The target is a PAAR domain-containing protein: MPAPIRLGDPTTGGGRVISARLGNFATIDGKPVVVRGDRANCQRHHGIFAFLEADDSSTFDDLGIVLQGHRLACGCHALSTLGASFDVTPTAPHAGGVAVAACGRPAV

The starting binder is a nanobody, numbered sequentially along its chain: QVQLVESGGGLVQPGRSLRLSCAASGYDDDFTQMAWYRQAPGKQRELVASILTSGSTKYADSVKGRFTISRDNGKNTVYLQMNSLKPEDTAVYYCNVNAEGYWGQGTQVTVSS

Here is the predicted structure of the unmutated complex.
């Protein structure tokens, strides 16, 4: 199961997640998880975009939890800091360069 | 963007009560969580209480049993009933929606003899 996205997580578009509408009602390690409809800013696409994808089998209050790889309306996705917490080394390049191809272009 | 207007603050003696209100407007997303935060001088802003549209609530340990959060979903308004006020409750109180980074001017609560 891909790692959940949390408030403040970075995006492949150079932005960060800026909303978590469940707030402190759904947290992992003290940070709120993110659900469908929550938003991130995106430097690449010059705007604020909603998450259109989420895991509908993992819900809180009928809202699907956004996991790593789930896309924003701009085509970018957020990068979970939970996945990085198992690796004590500096953050590795995300998705081996594939993340740049996914941002701004919907995966086919 | 969203406008948040807090009101109901004031200067009161210890043991007294205040009721805060916050109206949210201009927001065209769902107001799933509404919350109250406070910030005393020289301290970080801290969560006081939060409430979902379902009516589910959470409170900071320091205010449990004294403060009650409520909301009117039809008016996008959140309230904080603050009973048995203590000097350590002195702060500027802010409301917030969906844990976003937008804040109003806040309302000052001062509890002093």

All structures and binding effects here are computed predictions, not experimental measurements.

## Mutant 1

Problem: The binder takes arginine in place of Gln33 and asparagine in place of Lys58. Gln33 hydrogen-bonds to the target backbone at Arg21, Gly23 and Asn24, while Lys58 bonds to it at Asn24 and touches target Phe25. Does the predicted grip weaken or strengthen?

Solution: It weakens, so the starting design remains the reference. Arg33 lies along target Arg21 to Phe25, bonding to Asn24, while Asn58 keeps only the Phe25 contact. Binder Asn98 and Ala99 leave target Ala20. Lost backbone bonds may be the cost, though neither substitution can be singled out.

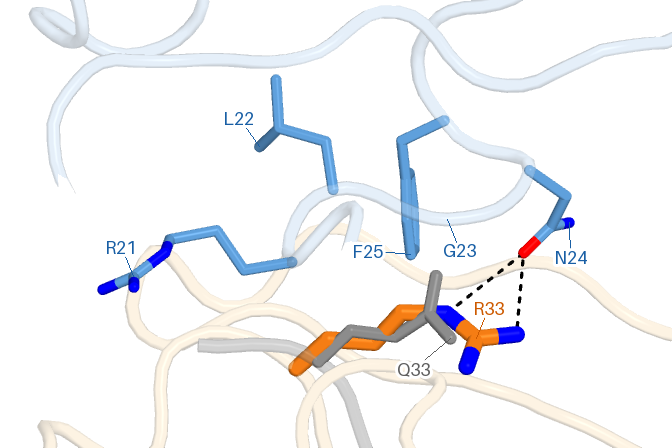
Arginine in place of Gln33 is shown by target Arg21 to Phe25, with the old side chain gray, the new orange and target residues blue. Dashes in these pictures mark polar contacts in a single prediction; the discussion ignores those that don't recur across predictions.

## Mutant 2

Problem: Binder Asp29 forms salt bridges with target Arg21 and Arg39, and Ser56 touches target Phe25. With serine in place of Asp29 and arginine in place of Ser56, does the mutant outperform the reference?

Solution: Yes, it is predicted to, and it becomes the reference. Ser29 has no lasting contact and binder Ala99 leaves target Ala20, but Arg56 rests on target Phe25 and pairs with Asp61. That new salt bridge plausibly outweighs the losses.

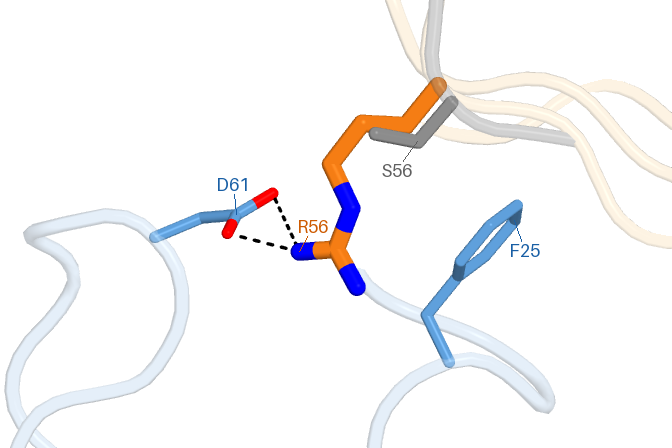
Arginine in place of Ser56 appears with target Phe25 and Asp61.

## Mutant 3

Problem: We put leucine in place of Thr32, arginine in place of Gln33 and isoleucine in place of Thr57. In CDR1, Thr32 touches target Arg21, while Gln33 bonds to Arg21 backbone to backbone and contacts target Leu22, Gly23 and Phe25. In CDR2, Thr57 grazes Phe25. Would binding be better or worse?

Solution: Better, by prediction, and all three substitutions pass into the new reference. Leu32 reaches target Leu22 and Leu63 as well as Arg21. Arg33 bonds to target Asn24 and touches Phe25, which Ile57 only grazes. Binder Leu52 and Arg56 gain target Phe60, while Asn98 and Glu100 lose target Ala20 and Ser19. Since Arg33 also features in the unsuccessful first mutant, added nonpolar packing is a likelier explanation, though unproven.

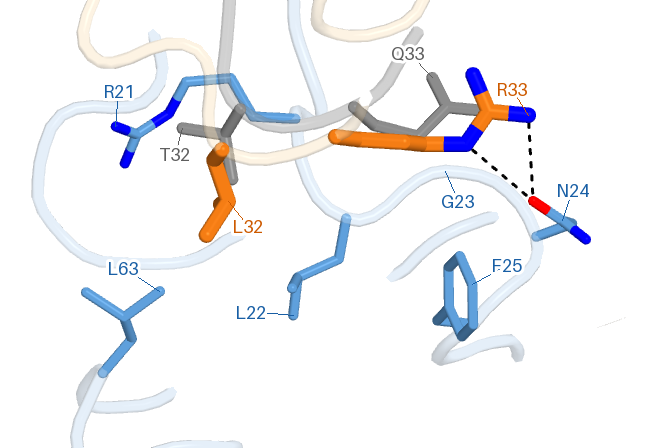
Leucine in place of Thr32 and arginine in place of Gln33 appear with target Arg21 to Phe25 and Leu63.

## Mutant 4

Problem: Binder Arg33 bonds to target Asn24, and Ser54 to target Asp61. Are tyrosine in place of Arg33 and tyrosine in place of Ser54 together deleterious?

Solution: Yes, severely so for predicted binding. No reliable bound arrangement emerges, so we can only suspect that the rings crowd these polar contacts.

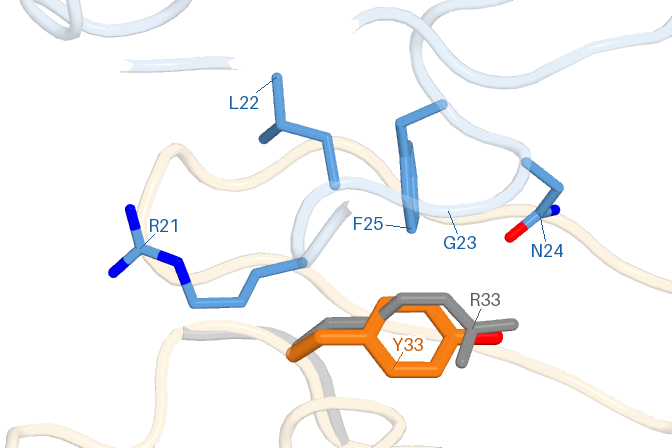
Tyrosine in place of Arg33 is overlaid on the reference pose by target Arg21 to Phe25.

## Mutant 5

Problem: Consider valine in place of Ile51, asparagine in place of Ser54 and glutamate in place of Asn98. The originals respectively graze target Phe25, bond to Asp61 and touch Arg21. How does binding compare with the reference?

Solution: It is computed to be far weaker. Glutamate near target Arg21 sounds attractive, but the complex is too uncertain to show any pairing or explain the loss.

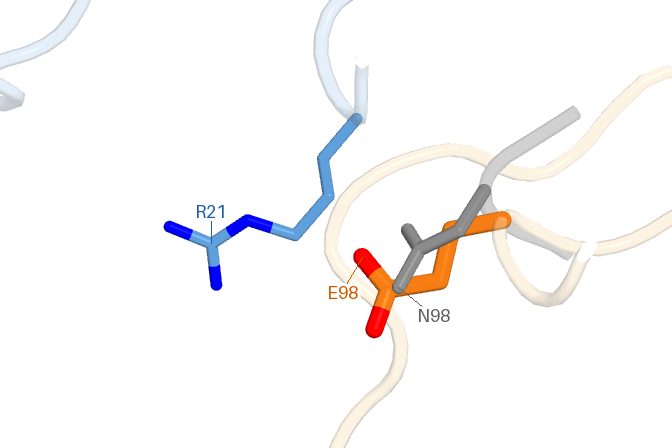
Glutamate in place of Asn98 appears with target Arg21.

## Mutant 6

Problem: Binder Leu32, Leu52 and Arg56 together cover target Leu22, Phe25, Phe60 and Leu63. Do histidine in place of Leu32, alanine in place of Leu52 and lysine in place of Arg56 enhance binding?

Solution: No, predicted binding falls sharply, and the binder finds no convincing placement. Smaller or more polar side chains may cover this greasy patch poorly.

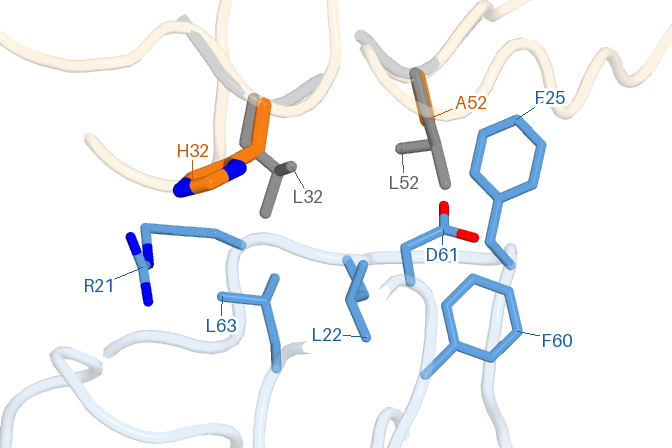
Histidine in place of Leu32 and alanine in place of Leu52 are overlaid on the reference pose by target Leu22, Phe25, Phe60 and Leu63.

## Mutant 7

Problem: Take phenylalanine in place of Leu32, lysine in place of Ser50 and serine in place of Asn98. Leu32 and Asn98 touch target Arg21, while Ser50 bonds to target Asn24 beside Phe25. Does the grip weaken or strengthen?

Solution: The modelled grip weakens greatly, leaving no trustworthy contacts. Perhaps long, charged lysine cannot fit where serine sits, but any of the substitutions could contribute.

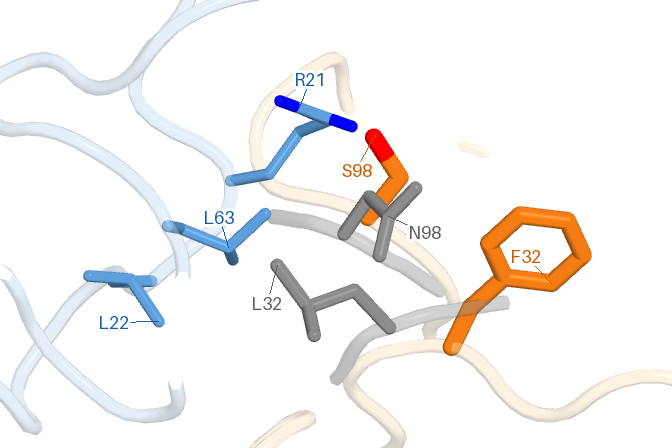
Phenylalanine in place of Leu32 and serine in place of Asn98 are overlaid on the reference pose by target Arg21, Leu22 and Leu63.

## Mutant 8

Problem: Now try arginine in place of Asp30, tyrosine in place of Leu32 and phenylalanine in place of Ile57. Asp30 pairs with target Arg21, Leu32 meets target Arg21, Leu22 and Leu63, and Ile57 skims target Phe25. Does this outperform the reference?

Solution: No, it is predicted to underperform badly, with no dependable complex. Repulsion between Arg30 and target Arg21 is one possible cause, and aromatic bulk another.

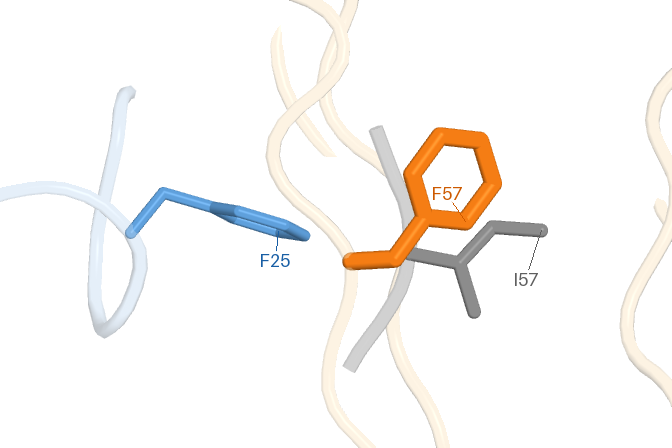
Phenylalanine in place of Ile57 is overlaid on the reference pose by target Phe25.

## Mutant 9

Problem: We introduce tryptophan in place of Arg33, tyrosine in place of Asn98 and tyrosine in place of Glu100. The originals respectively bond to target Asn24, touch Arg21 and pair with Arg39. Would binding be better or worse?

Solution: Far worse, by prediction. Trp33 keeps the Asn24 bond, but the binder shifts, with Tyr98 on target Leu7 and Tyr100 brushing target Ile18. Binder Leu32 leaves target Leu22 and Leu63, and Ser54 loses its bond to target Asp61. The rings apparently cannot repay these losses and the missing salt bridge.

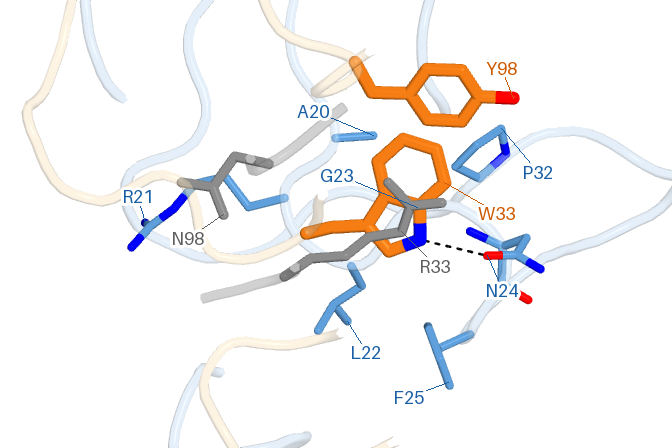
Tryptophan in place of Arg33 and tyrosine in place of Asn98 appear with target Ala20 to Phe25 and Pro32.

## Mutant 10

Problem: Binder Arg56 and Glu100 form salt bridges with target Asp61 and Arg39, respectively. Is leucine in place of Arg56, with proline in place of Glu100, deleterious?

Solution: Yes, the computed loss is large. The binder moves, Pro100 meets target Leu7, and binder Leu52 leaves target Phe60. Leu56 still contacts target Phe25 and Phe60, suggesting that packing cannot stand in for the lost charge pairs.

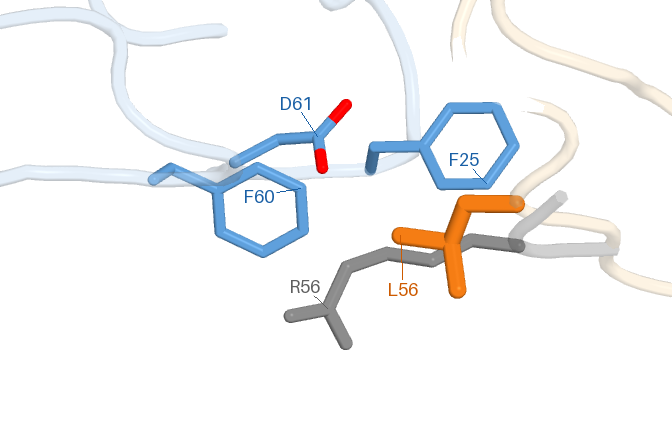
Leucine in place of Arg56 appears with target Phe25, Phe60 and Asp61.

## Mutant 11

Problem: Binder Arg33 and Arg56 lean on target Phe25 while engaging Asn24 and Asp61, respectively. How does the mutant bind with glycine in place of Arg33 and threonine in place of Arg56?

Solution: It is expected to bind much more weakly. Its placement is uncertain, but such short residues probably lack the arginines' reach.

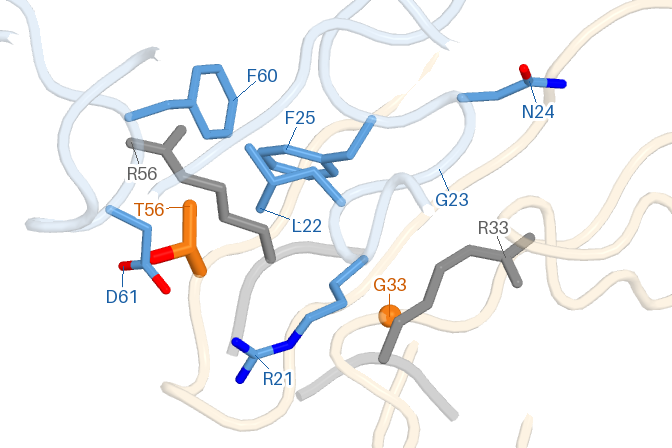
Glycine in place of Arg33 and threonine in place of Arg56 appear with target Arg21 to Phe25, Phe60 and Asp61.

## Mutant 12

Problem: Binder Arg33 and Lys58 each bond to target Asn24 and touch Phe25. Do proline in place of Arg33 and aspartate in place of Lys58 enhance binding?

Solution: No, they greatly reduce predicted binding, and no credible complex forms. Neither new side chain can donate a hydrogen bond, which may leave target Asn24 unsatisfied.

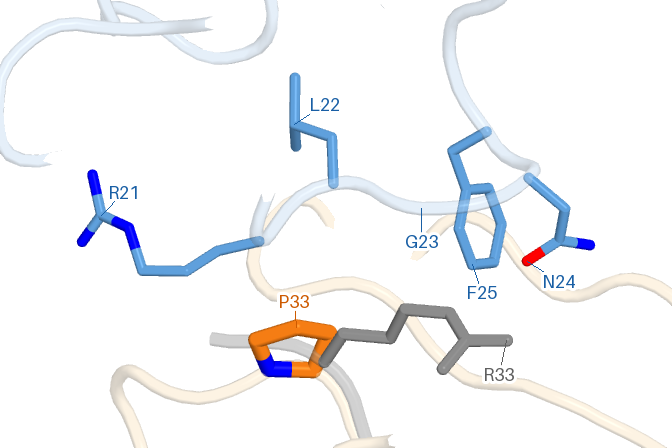
Proline in place of Arg33 is overlaid on the reference pose by target Arg21 to Phe25.

## Mutant 13

Problem: Consider glutamate in place of Asp30, phenylalanine in place of Leu32 and glycine in place of Arg56. Asp30 and Leu32 engage target Arg21, while Arg56 spans target Phe25, Phe60 and Asp61. Does the grip weaken or strengthen?

Solution: The predicted grip weakens drastically, with no clear docking position. Removing the side chain at 56 is a plausible cause, though the larger CDR1 residues may also fit poorly.

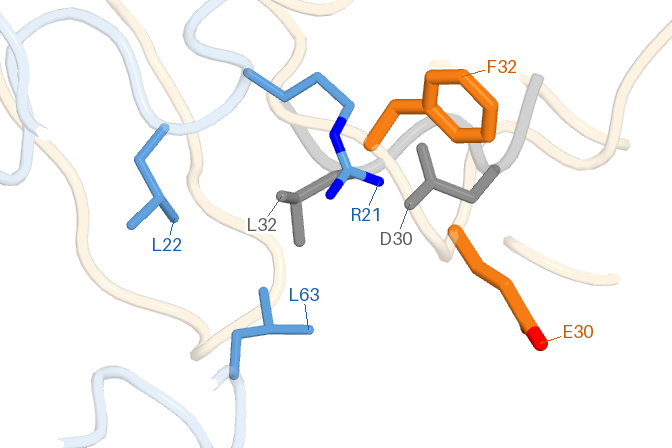
Glutamate in place of Asp30 and phenylalanine in place of Leu32 are overlaid on the reference pose by target Arg21, Leu22 and Leu63.

## Mutant 14

Problem: Binder Lys58 bonds to the backbone of target Asn24, and Asn98 touches target Arg21. Does a mutant with tryptophan in place of Lys58 and glutamine in place of Asn98 outperform the reference?

Solution: No, it is computed to fall far short. Trp58 touches target Phe25 but lacks the backbone bond, and Gln98 has no stable partner. A new contact between binder Arg33 and target Gly23 seems insufficient compensation.

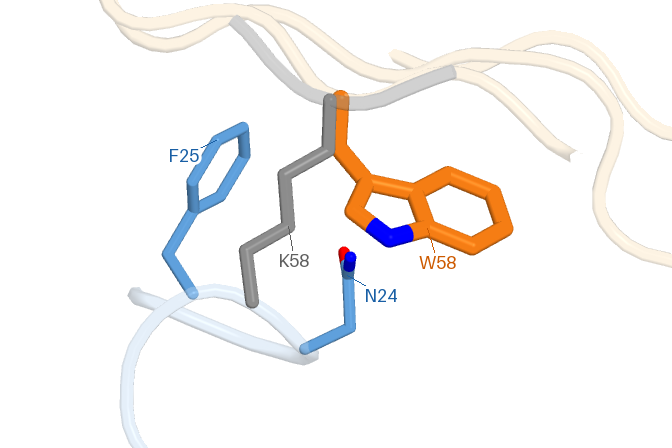
Tryptophan in place of Lys58 appears with target Asn24 and Phe25.

## Mutant 15

Problem: Take arginine in place of Ser54, lysine in place of Arg56 and aspartate in place of Glu100. Ser54 and Arg56 hold target Asp61, and Glu100 pairs with target Arg39. Would binding be better or worse?

Solution: Much worse, by prediction, although Lys56 and Asp100 preserve the salt bridges and Arg54 adds another with target Asp62. The binder shifts, position 54 loses its hydrogen bond to Asp61, and Lys56 misses target Phe60. Geometry seems to matter as well as charge.

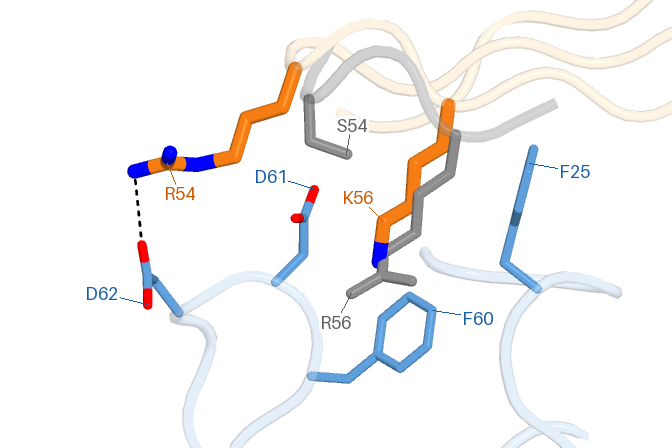
Arginine in place of Ser54 and lysine in place of Arg56 appear with target Phe25 and Phe60 to Asp62.

## Mutant 16

Problem: Binder Leu52 nestles against target Leu22, Phe25 and Phe60, while Ile57 skims Phe25. Is isoleucine in place of Leu52, with valine in place of Ile57, deleterious?

Solution: Yes, predicted binding drops. Both positions keep their partners, and binder Asp30 and Lys58 gain packing against target Arg21 and Asn24, so the contacts do not explain the result.

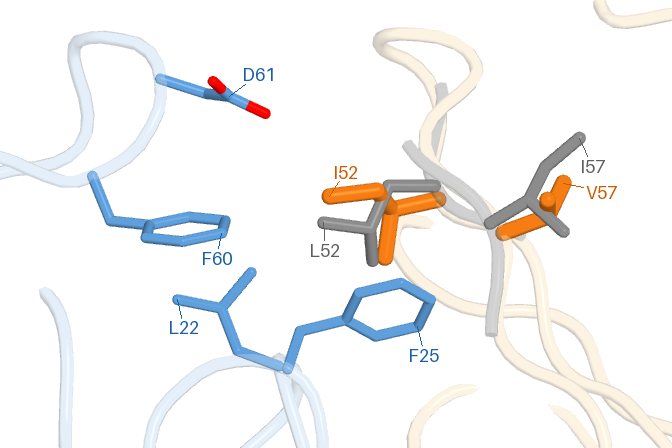
Isoleucine in place of Leu52 and valine in place of Ile57 appear with target Leu22, Phe25, Phe60 and Asp61.

## Mutant 17

Problem: Binder Leu52 contacts target Leu22, Phe25 and Phe60, and Ser54 bonds to target Asp61. Do arginine in place of Leu52 and glycine in place of Ser54 enhance binding?

Solution: No, modelled binding falls steeply, and the interface is unresolved. Putting a charge among nonpolar residues and removing serine's hydroxyl could both hurt.

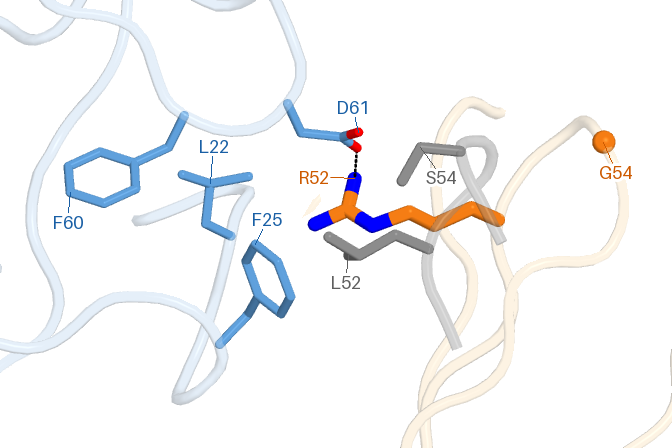
Arginine in place of Leu52 and glycine in place of Ser54 appear with target Leu22, Phe25, Phe60 and Asp61.

## What the predictions favor

Mutant 3 is the best design, carrying Ser29, Leu32, Arg33, Arg56 and Ile57. It has a confidently modelled interface and is predicted to bind far better than the start: QVQLVESGGGLVQPGRSLRLSCAASGYDSDFLRMAWYRQAPGKQRELVASILTSGRIKYADSVKGRFTISRDNGKNTVYLQMNSLKPEDTAVYYCNVNAEGYWGQGTQVTVSS

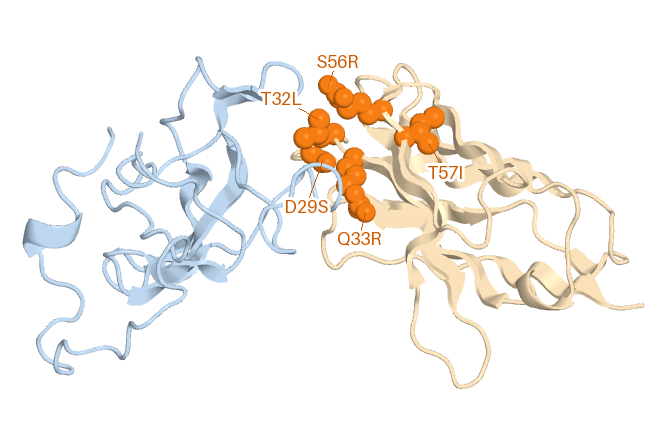
The final complex shows the target in pale blue, the binder in pale orange and side chains changed from the start as orange spheres.

Because substitutions always come in groups here, each position's preference is an inference. The predictions favor leucines at binder positions 32 and 52 to cover target Leu22, Phe25, Phe60 and Leu63. At 56 they favor arginine, which packs against the rings while joining small, polar Ser54 in holding target Asp61.

Target Asn24 suits hydrogen-bonding partners at binder Arg33, Ser50 and Lys58, with framework Leu47 alongside. Target Arg21 and Arg39 suit the binder's acidic Asp30 and Glu100, with Asn98 resting against Arg21.

The predictions argue against aromatic bulk at binder positions 32 and 33, charge at 50 or 52, shortening Arg56, and giving up the backbone bond made by Lys58. Even substitutions that preserve charge or hydrophobicity deserve caution.